Nanobody substitutions against a Bacteroidota HPt domain-containing protein

The starting design was a 121-residue nanobody (VHH) that could not be placed on its target with confidence. The target was an HPt domain-containing protein from unclassified Bacteroidota, and the sequence used may be a single domain of it. All structures and binding outcomes described here were computed, and none was measured.

Target sequence: MSTQEPKPYNLKKLSGFLGDDPQQVVEMIGLFLETIPPELVLLKENAARGCFDEVATIAHRIKPSLDVFDLQQAMKVIRTLELFSKDGATQREVPALVEELTVTLQYALKIMADELRH

Starting nanobody: QVQLQESGGGLVQAGGSLRLSCTYSGQTFSLYMMGWFRQAPGKERETVATINLRLDFTQYADAVKGRFTISRDNAKDTVYLEMNSLKPEDTAVYYCASLTTDDDSPAEINWGQGTQVTVSS

Folding the sequences together gives this model.
Amino acid sequence: MSTQEPKPYNLKKLSGFLGDDPQQVVEMIGLFLETIPPELVLLKENAARGCFDEVATIAHRIKPSLDVFDLQQAMKVIRTLELFSKDGATQREVPALVEELTVTLQYALKIMADELRH
Amino acid sequence: QVQLQESGGGLVQAGGSLRLSCTYSGQTFSLYMMGWFRQAPGKERETVATINLRLDFTQYADAVKGRFTISRDNAKDTVYLEMNSLKPEDTAVYYCASLTTDDDSPAEINWGQGTQVTVSS
């Protein structure tokens, strides 16, 4: 083993900005855990309603938080989601991409929440 | 991509007040966080206060809580640090910084040039 599977996130960018104050980093993790699940609900609702301009808007809104935590898999999915939501030829793929993003982020959120408790 | 300009530093007596301003320009839609940092002679740069522009929250170093307030004015593309009850220990060069993120680029930290704050006893 190259010792362990890589985490779906890392704190390097955030620590570079906030310094090595673990309390401020912990607060940012907590706010991320609190704010992302409602955004996923909004994505699912708007995709089901065919409101693809709103899907693109929501994806654009949450993407910076994913980047700051270096959520590379989620970033790949959300970039595709935003792009496909803006183009009528690809919009029928949007519900599947929202589901993929949801699964990807729920996994990352679970690991982040577990590590916050320890 | 984002450029920052600080102003408002100067000399003030202990107990006094100053308001620092940081005007930002460029691709402001990529701004995620902004903050004020300071570096006293012979010390490492430390965080003073931050504001998250996407999640609408602020954070403060313990040493400045209750005395300093970070805020923003979106119409003026400016972040402020209101500093009250200043102490000689607050003497430092104060820097504005931004954390930006973009679709195809890693998150990036941009720093201002710094503004001197000197608090005399």

Residues are numbered sequentially along each chain, without an antibody numbering scheme. Every substitution was in the binder, and each candidate was built on the running best and compared with it.

Candidate 1. L99N replaced a hydrophobic CDR3 leucine with a small polar amide. With the starting design unplaced, L99 had no known partners. Predicted affinity decreased, and the starting design remained the running best. The candidate had no reliable placement either, so contacts could not explain the result, although asparagine offers less nonpolar surface for burial than leucine.

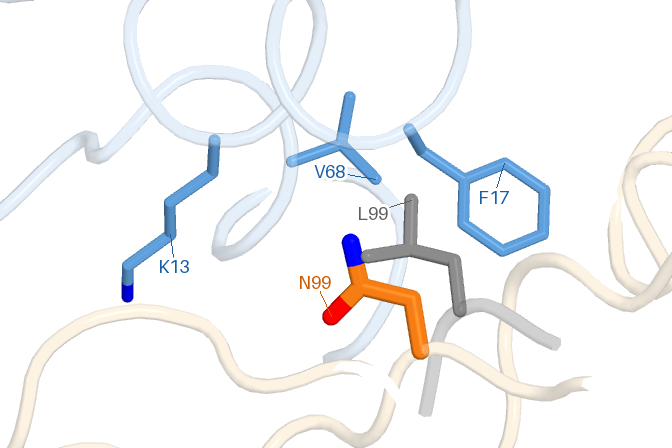
L99N near target K13, F17 and V68, with the old side chain in gray, the new one in orange and target residues in blue. Only one of the repeated predictions is pictured each time, with dashes for its possible hydrogen bonds; the text goes by what most predictions agree on, which may be fewer bonds.

Candidate 2. Y32M in CDR1 exchanged an aromatic ring for a flexible sulfur-containing chain, while L99Y put a ring into CDR3. Neither original residue had contacts that could be assigned. The pair lowered predicted affinity and was dropped. The binder's position was still uncertain, and the effects of the two substitutions could not be separated.

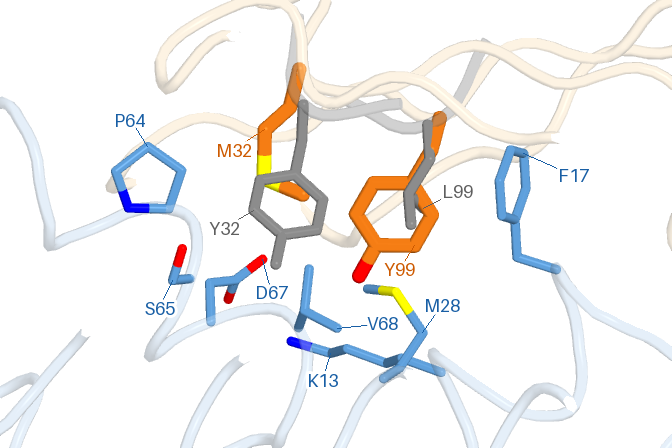
Y32M and L99Y, shown with target K13, F17, M28, P64, S65, D67 and V68.

Candidate 3. S98Y and T101M replaced two small hydroxyl-bearing CDR3 residues, whose partners were also unknown, with larger and more hydrophobic ones. Predicted affinity fell, leaving the starting design in place. No dependable complex emerged to show whether the added bulk or the loss of the short polar side chains mattered.

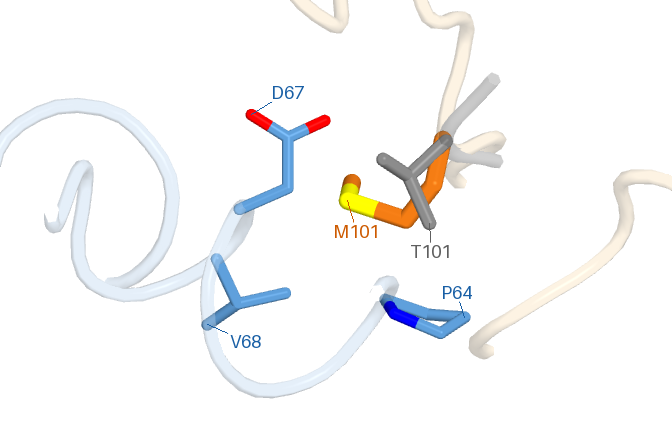
T101M, shown with target P64, D67 and V68.

Candidate 4. F57G removed a CDR2 side chain, and D102S removed a negative charge from CDR3. Neither old residue had an established contact. Predicted affinity increased, and this candidate became the running best. The binder now had a defined position, in which G57 grazed target L31 and S102 grazed target D67. A neutral serine may sit more comfortably than an aspartate beside the acidic D67, but neither substitution was tested alone.

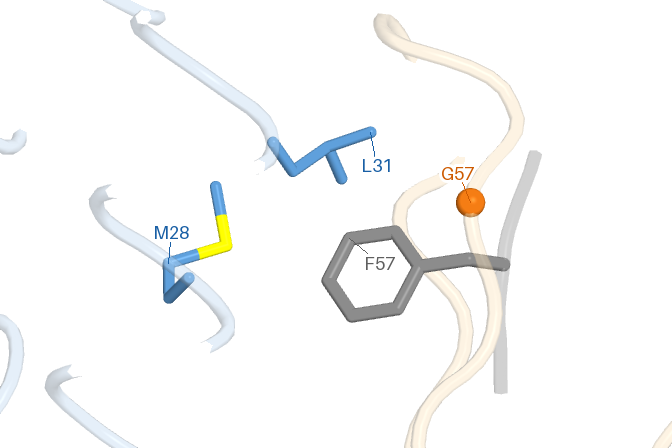
F57G, shown with target M28 and L31.

Candidate 5. N52Y in CDR2 was combined with D103W in CDR3. N52 had rested against target L31, and D103 had lain against target K63 and formed a salt bridge with it. There was a large decrease in predicted affinity, and candidate 4 stayed the running best. The binder could no longer be placed reliably. Tryptophan cannot replace the charge pairing with K63, which was a plausible cause, though the larger ring at position 52 may also have fitted poorly.

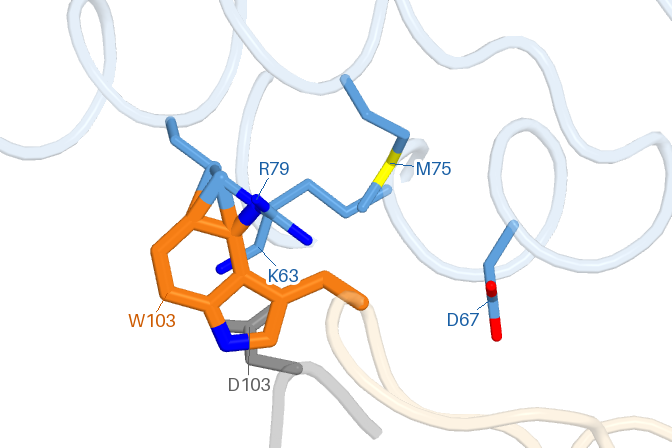
D103W, shown with target K63, D67, M75 and R79.

Candidate 6. R54G removed a long, positive CDR2 side chain that had brushed target R61 and P64. A107V enlarged a CDR3 residue that lay against target K13. Together they raised predicted affinity, and both were carried forward. G54 made light contact with target S65, and V107 kept the contact with K13. Elsewhere, binder L55 settled against target F32 and S65, and the backbone of binder D103 gained a hydrogen bond to target R79. Removing an arginine from beside R61 may have eased repulsion, while valine offered more nonpolar surface to the lysine's hydrocarbon stem.

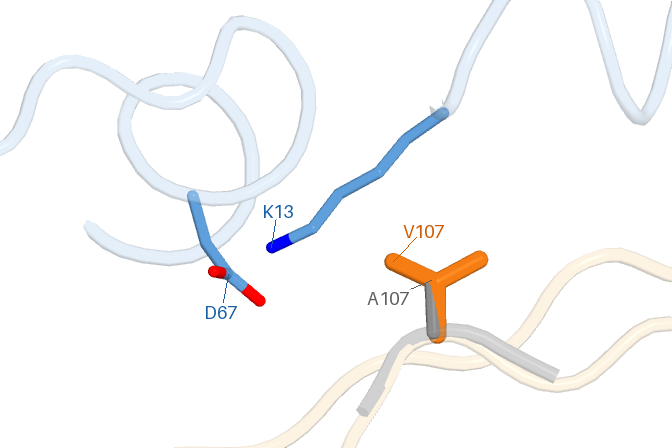
A107V, shown with target K13 and D67.

Candidate 7. G57I in CDR2 and A97I in CDR3 each introduced a branched hydrophobic side chain. G57 had only skimmed target L31, whereas A97 had sat against target F17. Predicted affinity dropped sharply, so candidate 6 was retained. The model no longer settled on a placement. Isoleucine may have crowded F17 where an alanine had fitted, or its branching may have suited the CDR2 backbone poorly. The pair did not distinguish these possibilities.

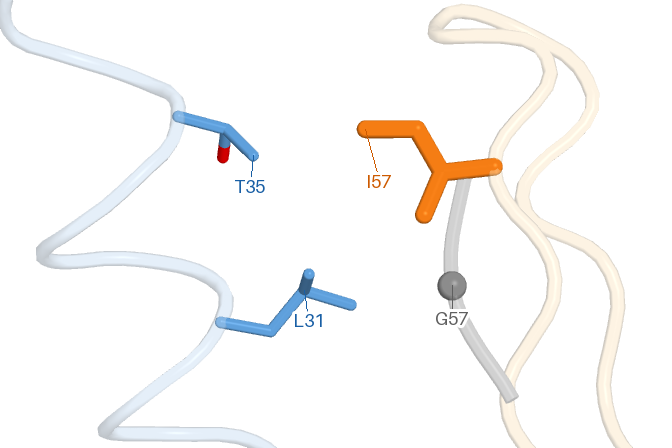
G57I, shown with target L31 and T35.

Candidate 8. N52L and L55R in CDR2 came with T101S in CDR3. N52 had contacted target L31, and L55 had nestled among target L31, F32, T35 and S65. T101 had lain against target P64 and hydrogen-bonded to target D67. The combination caused a large decrease in predicted affinity and was discarded. The binder's position became uncertain again. Giving up the leucine's contacts on a largely nonpolar patch may have been costly in this background, but no single substitution could be blamed.

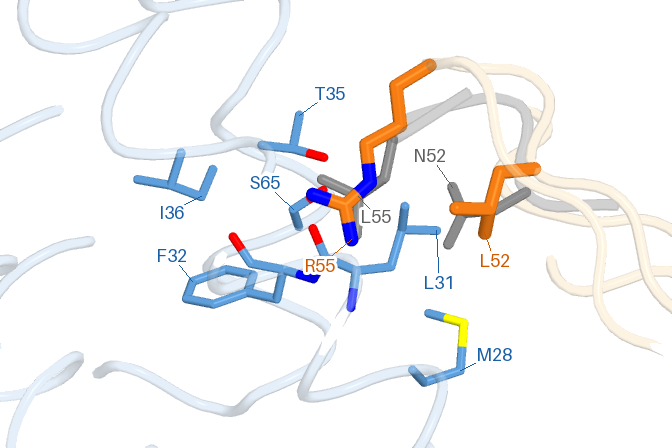
L55R and N52L, with the candidate laid onto the earlier design's pose beside target M28, L31, F32, T35, I36 and S65.

Candidate 9. F29S replaced a CDR1 phenylalanine that had made no consistent contact with the target. Predicted affinity increased, making this the new running best. S29 stayed clear of the target too. In CDR3, however, binder D104 gained a salt bridge with target R79, while the backbone hydrogen bond from binder D103 to that arginine disappeared. The benefit belonged to this lone substitution but was presumably indirect, perhaps through a change in how the loops were arranged.

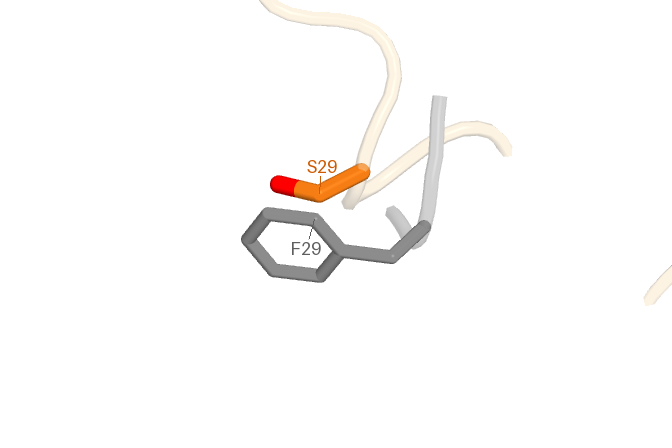
F29S, with no target residue close enough to be drawn.

Candidate 10. N52L, L55R and G57F all fell in CDR2, the last restoring the original phenylalanine. N52 had contacted target L31, L55 had contacted target L31, F32, T35 and S65, and G57 had just reached L31. Predicted affinity rose, and all three were kept. L52 now lay against target M28, R55 retained only L31, and F57 spread across target E27, M28 and L31. Binder T50 picked up target L18. Framework T47 traded its contact with target Q24 for hydrogen bonding to target D20. Binder D62 lost a hydrogen bond to target Q23, and binder K65 lost a salt bridge with E27.

N52L and L55R had also been in candidate 8, so their effect evidently depended on context. The ring at position 57 may have made up for the leucine's lost nonpolar contacts, although the two candidates also differed at positions 29 and 101.

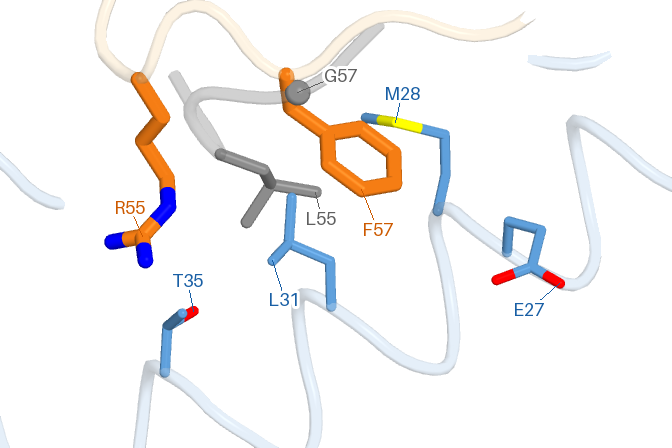
L55R and G57F, with the old binder laid onto the new pose beside target E27, M28, L31 and T35.

Candidate 11. T101K put a long, positive side chain into CDR3, where threonine had fitted against target P64 and D67 and hydrogen-bonded to D67. This change alone reduced predicted affinity greatly, and candidate 10 remained the running best. The binder docked differently, with K101 against target E27, M28 and L31 and forming a salt bridge with E27. A lysine might seem a natural partner for D67, but it was probably too long for the site, and the new salt bridge did not compensate for the rearrangement.

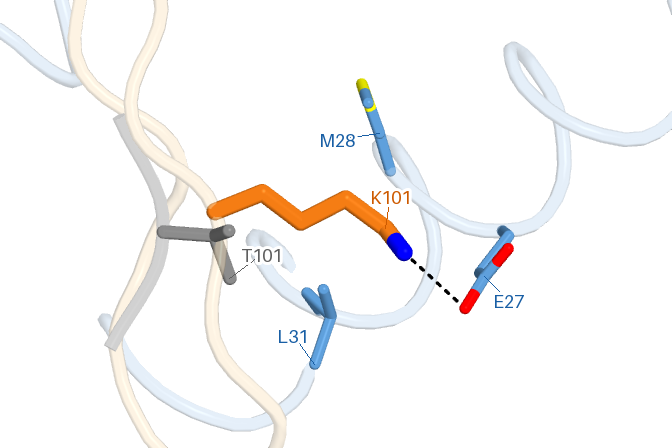
T101K, with the old binder laid onto the new pose beside target E27, M28 and L31.

Candidate 12. G54R in CDR2 was combined with S105R and V107I in CDR3. G54 and S105 had no lasting target contacts, while V107 had rested on target K13, D67 and V68. A steep decrease in predicted affinity followed, and none of the three was kept. The binder again adopted another orientation. I107 contacted target M28, S65 and V68, with backbone hydrogen bonding to S65, and neither arginine engaged the target steadily. The extra bulk at position 107 or the added positive charge may have disfavored the earlier arrangement.

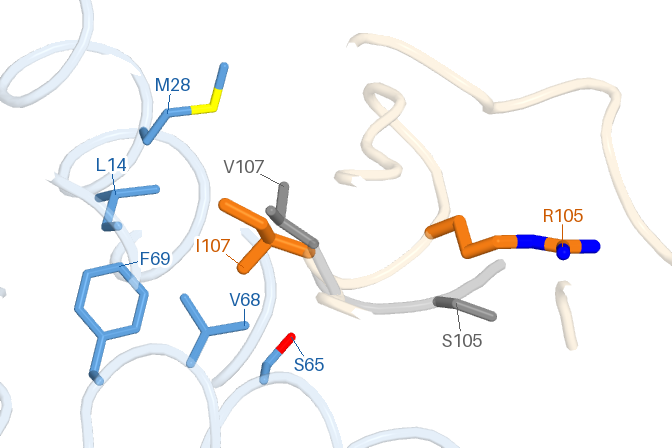
V107I and S105R, with the old binder laid onto the new pose beside target L14, M28, S65, V68 and F69.

Candidate 13. T28I and S29V made two CDR1 positions more hydrophobic, neither of which had regularly touched the target. V107A shortened the CDR3 residue that contacted target K13, D67 and V68. Predicted affinity decreased greatly, leaving candidate 10 ahead. I28 and V29 stayed off the target, and A107 reached only K13. Binder T47 lost its hydrogen bonding to target D20, although the backbone of binder D103 regained its bond to target R79. The reduced contact at position 107 was a likely contributor, but the CDR1 changes could have acted indirectly, as F29S appeared to.

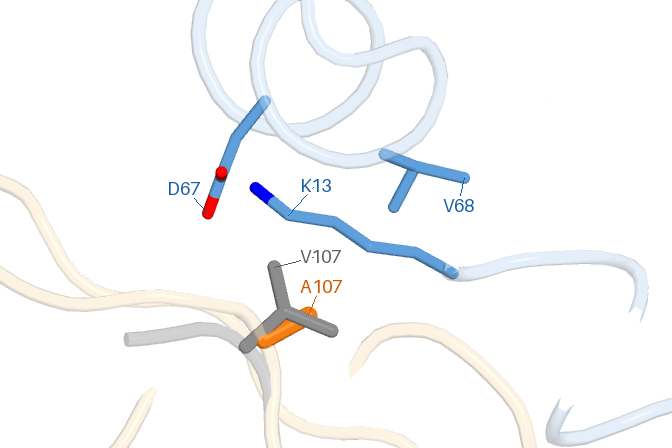
V107A, shown with target K13, D67 and V68.

Candidate 14. G54Q in CDR2 accompanied T101S and S105K in CDR3. G54 and S105 had been free of steady contacts, and T101 had lain against target P64 and D67, hydrogen-bonding to the latter. Predicted affinity increased, and this candidate took over as the running best. S101 preserved the threonine's contacts, suggesting that a short side chain with a hydroxyl was sufficient there. Q54 lightly touched target R61, and K105 found no consistent partner.

Binder T47 lost its backbone bond to target D20, but now lay against target L18 and hydrogen-bonded to the backbone of target F17 and G19. Binder Y32 lost contact with target M28 and a hydrogen bond to target S65. The reseating of T47 may have helped, though the contacts did not single out a responsible substitution.

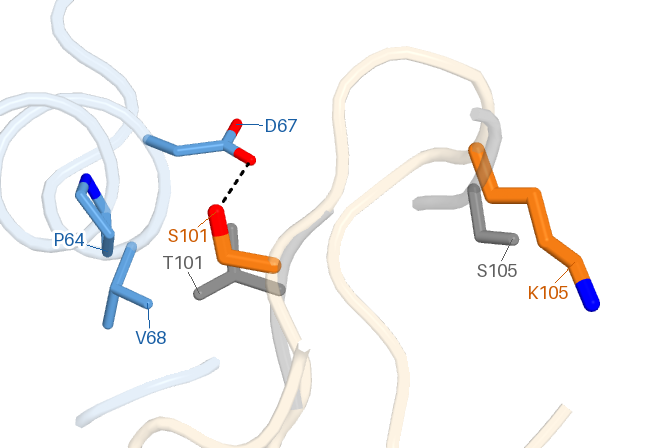
T101S and S105K, shown with target P64, D67 and V68.

Candidate 15. R55H in CDR2 was paired with V107L in CDR3. R55 had by then only glancing contact with target L31 and T35. V107 had contacted target K13, D67 and V68, and its backbone had hydrogen-bonded to K13. The result was a decrease in predicted affinity, so candidate 14 was retained. H55 sat more closely against L31 and T35, but L107 kept only D67 and V68, and binder A97 lost contact with target F17. The longer leucine may have shifted CDR3 enough to outweigh any benefit from the histidine.

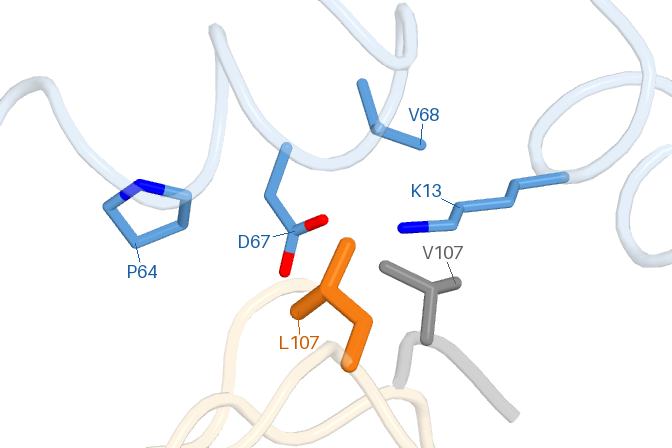
V107L, shown with target K13, P64, D67 and V68.

Candidate 16. Y32F removed the hydroxyl from a CDR1 ring that lay against target P64, S65 and V68. S98G removed a CDR3 side chain at a position that just touched target F17. Predicted affinity fell by a large margin, and the pair was rejected. Both new residues kept their predecessors' contacts, so the local picture did not explain the loss. Elsewhere, binder Q59, A97 and S101 lost their close fit against target M28, F17 and D67, respectively, and binder D62 approached the like-charged target D21. Glycine may have loosened CDR3, or the tyrosine hydroxyl may have had a structural role.

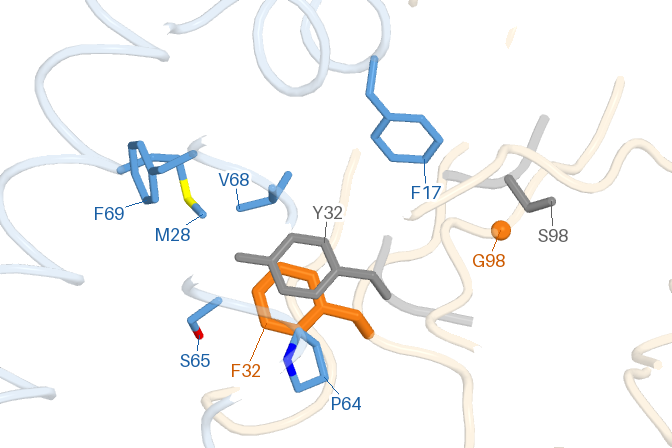
Y32F and S98G, shown with target F17, M28, P64, S65, V68 and F69.

Candidate 14 was the best design overall, with a confidently modelled interface and a large increase in predicted affinity over the start. It carried F29S, N52L, R54Q, L55R, T101S, D102S, S105K and A107V, while position 57 had returned to phenylalanine.

Final nanobody: QVQLQESGGGLVQAGGSLRLSCTYSGQTSSLYMMGWFRQAPGKERETVATILLQRDFTQYADAVKGRFTISRDNAKDTVYLEMNSLKPEDTAVYYCASLTSSDDKPVEINWGQGTQVTVSS

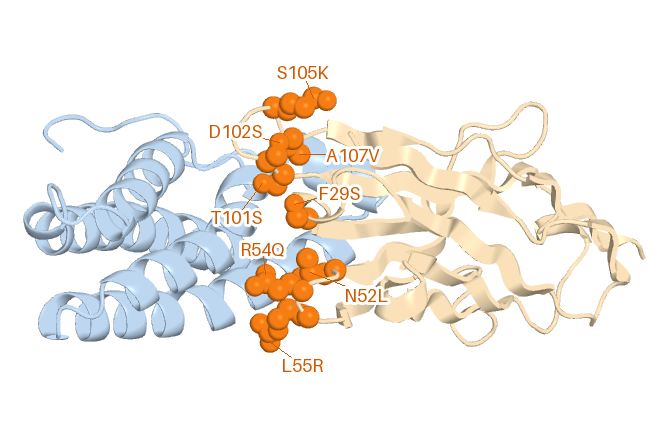
The whole final complex, with the target in pale blue, the binder in pale orange and the side chains that differ from the start as orange spheres.

On this mostly helical site, the predictions favored nonpolar cover for target F17, supplied by binder M33, F37, T50, A97, L99 and I109. They favored aromatic rings at binder position 57, over target M28 and L31, and at position 32, over target P64, S65 and V68. Polar residues held the edges: binder T47 bonded to the backbone of target F17 and G19, binder Q59 to target Q24 and E27, and the backbone of binder Y60 to Q24. Several of these binder residues were never varied, so their importance rested on modelled contacts alone.

In CDR3, the predictions favored serine or threonine at position 101 for hydrogen bonding to target D67. They also favored aspartate at 103, which paired with target K63 and R79 despite the nearby acidic target E82, and valine at 107, against target K13, D67 and V68. Away from the interface, they preferred serine to phenylalanine at binder position 29. The clearest thing to avoid was lysine at 101. Added bulk at 97, glycine at 98, replacement of Y32, L99 or D103, and a smaller or larger residue at 107 also accompanied lower predicted affinity, though all except L99N were tested alongside other substitutions.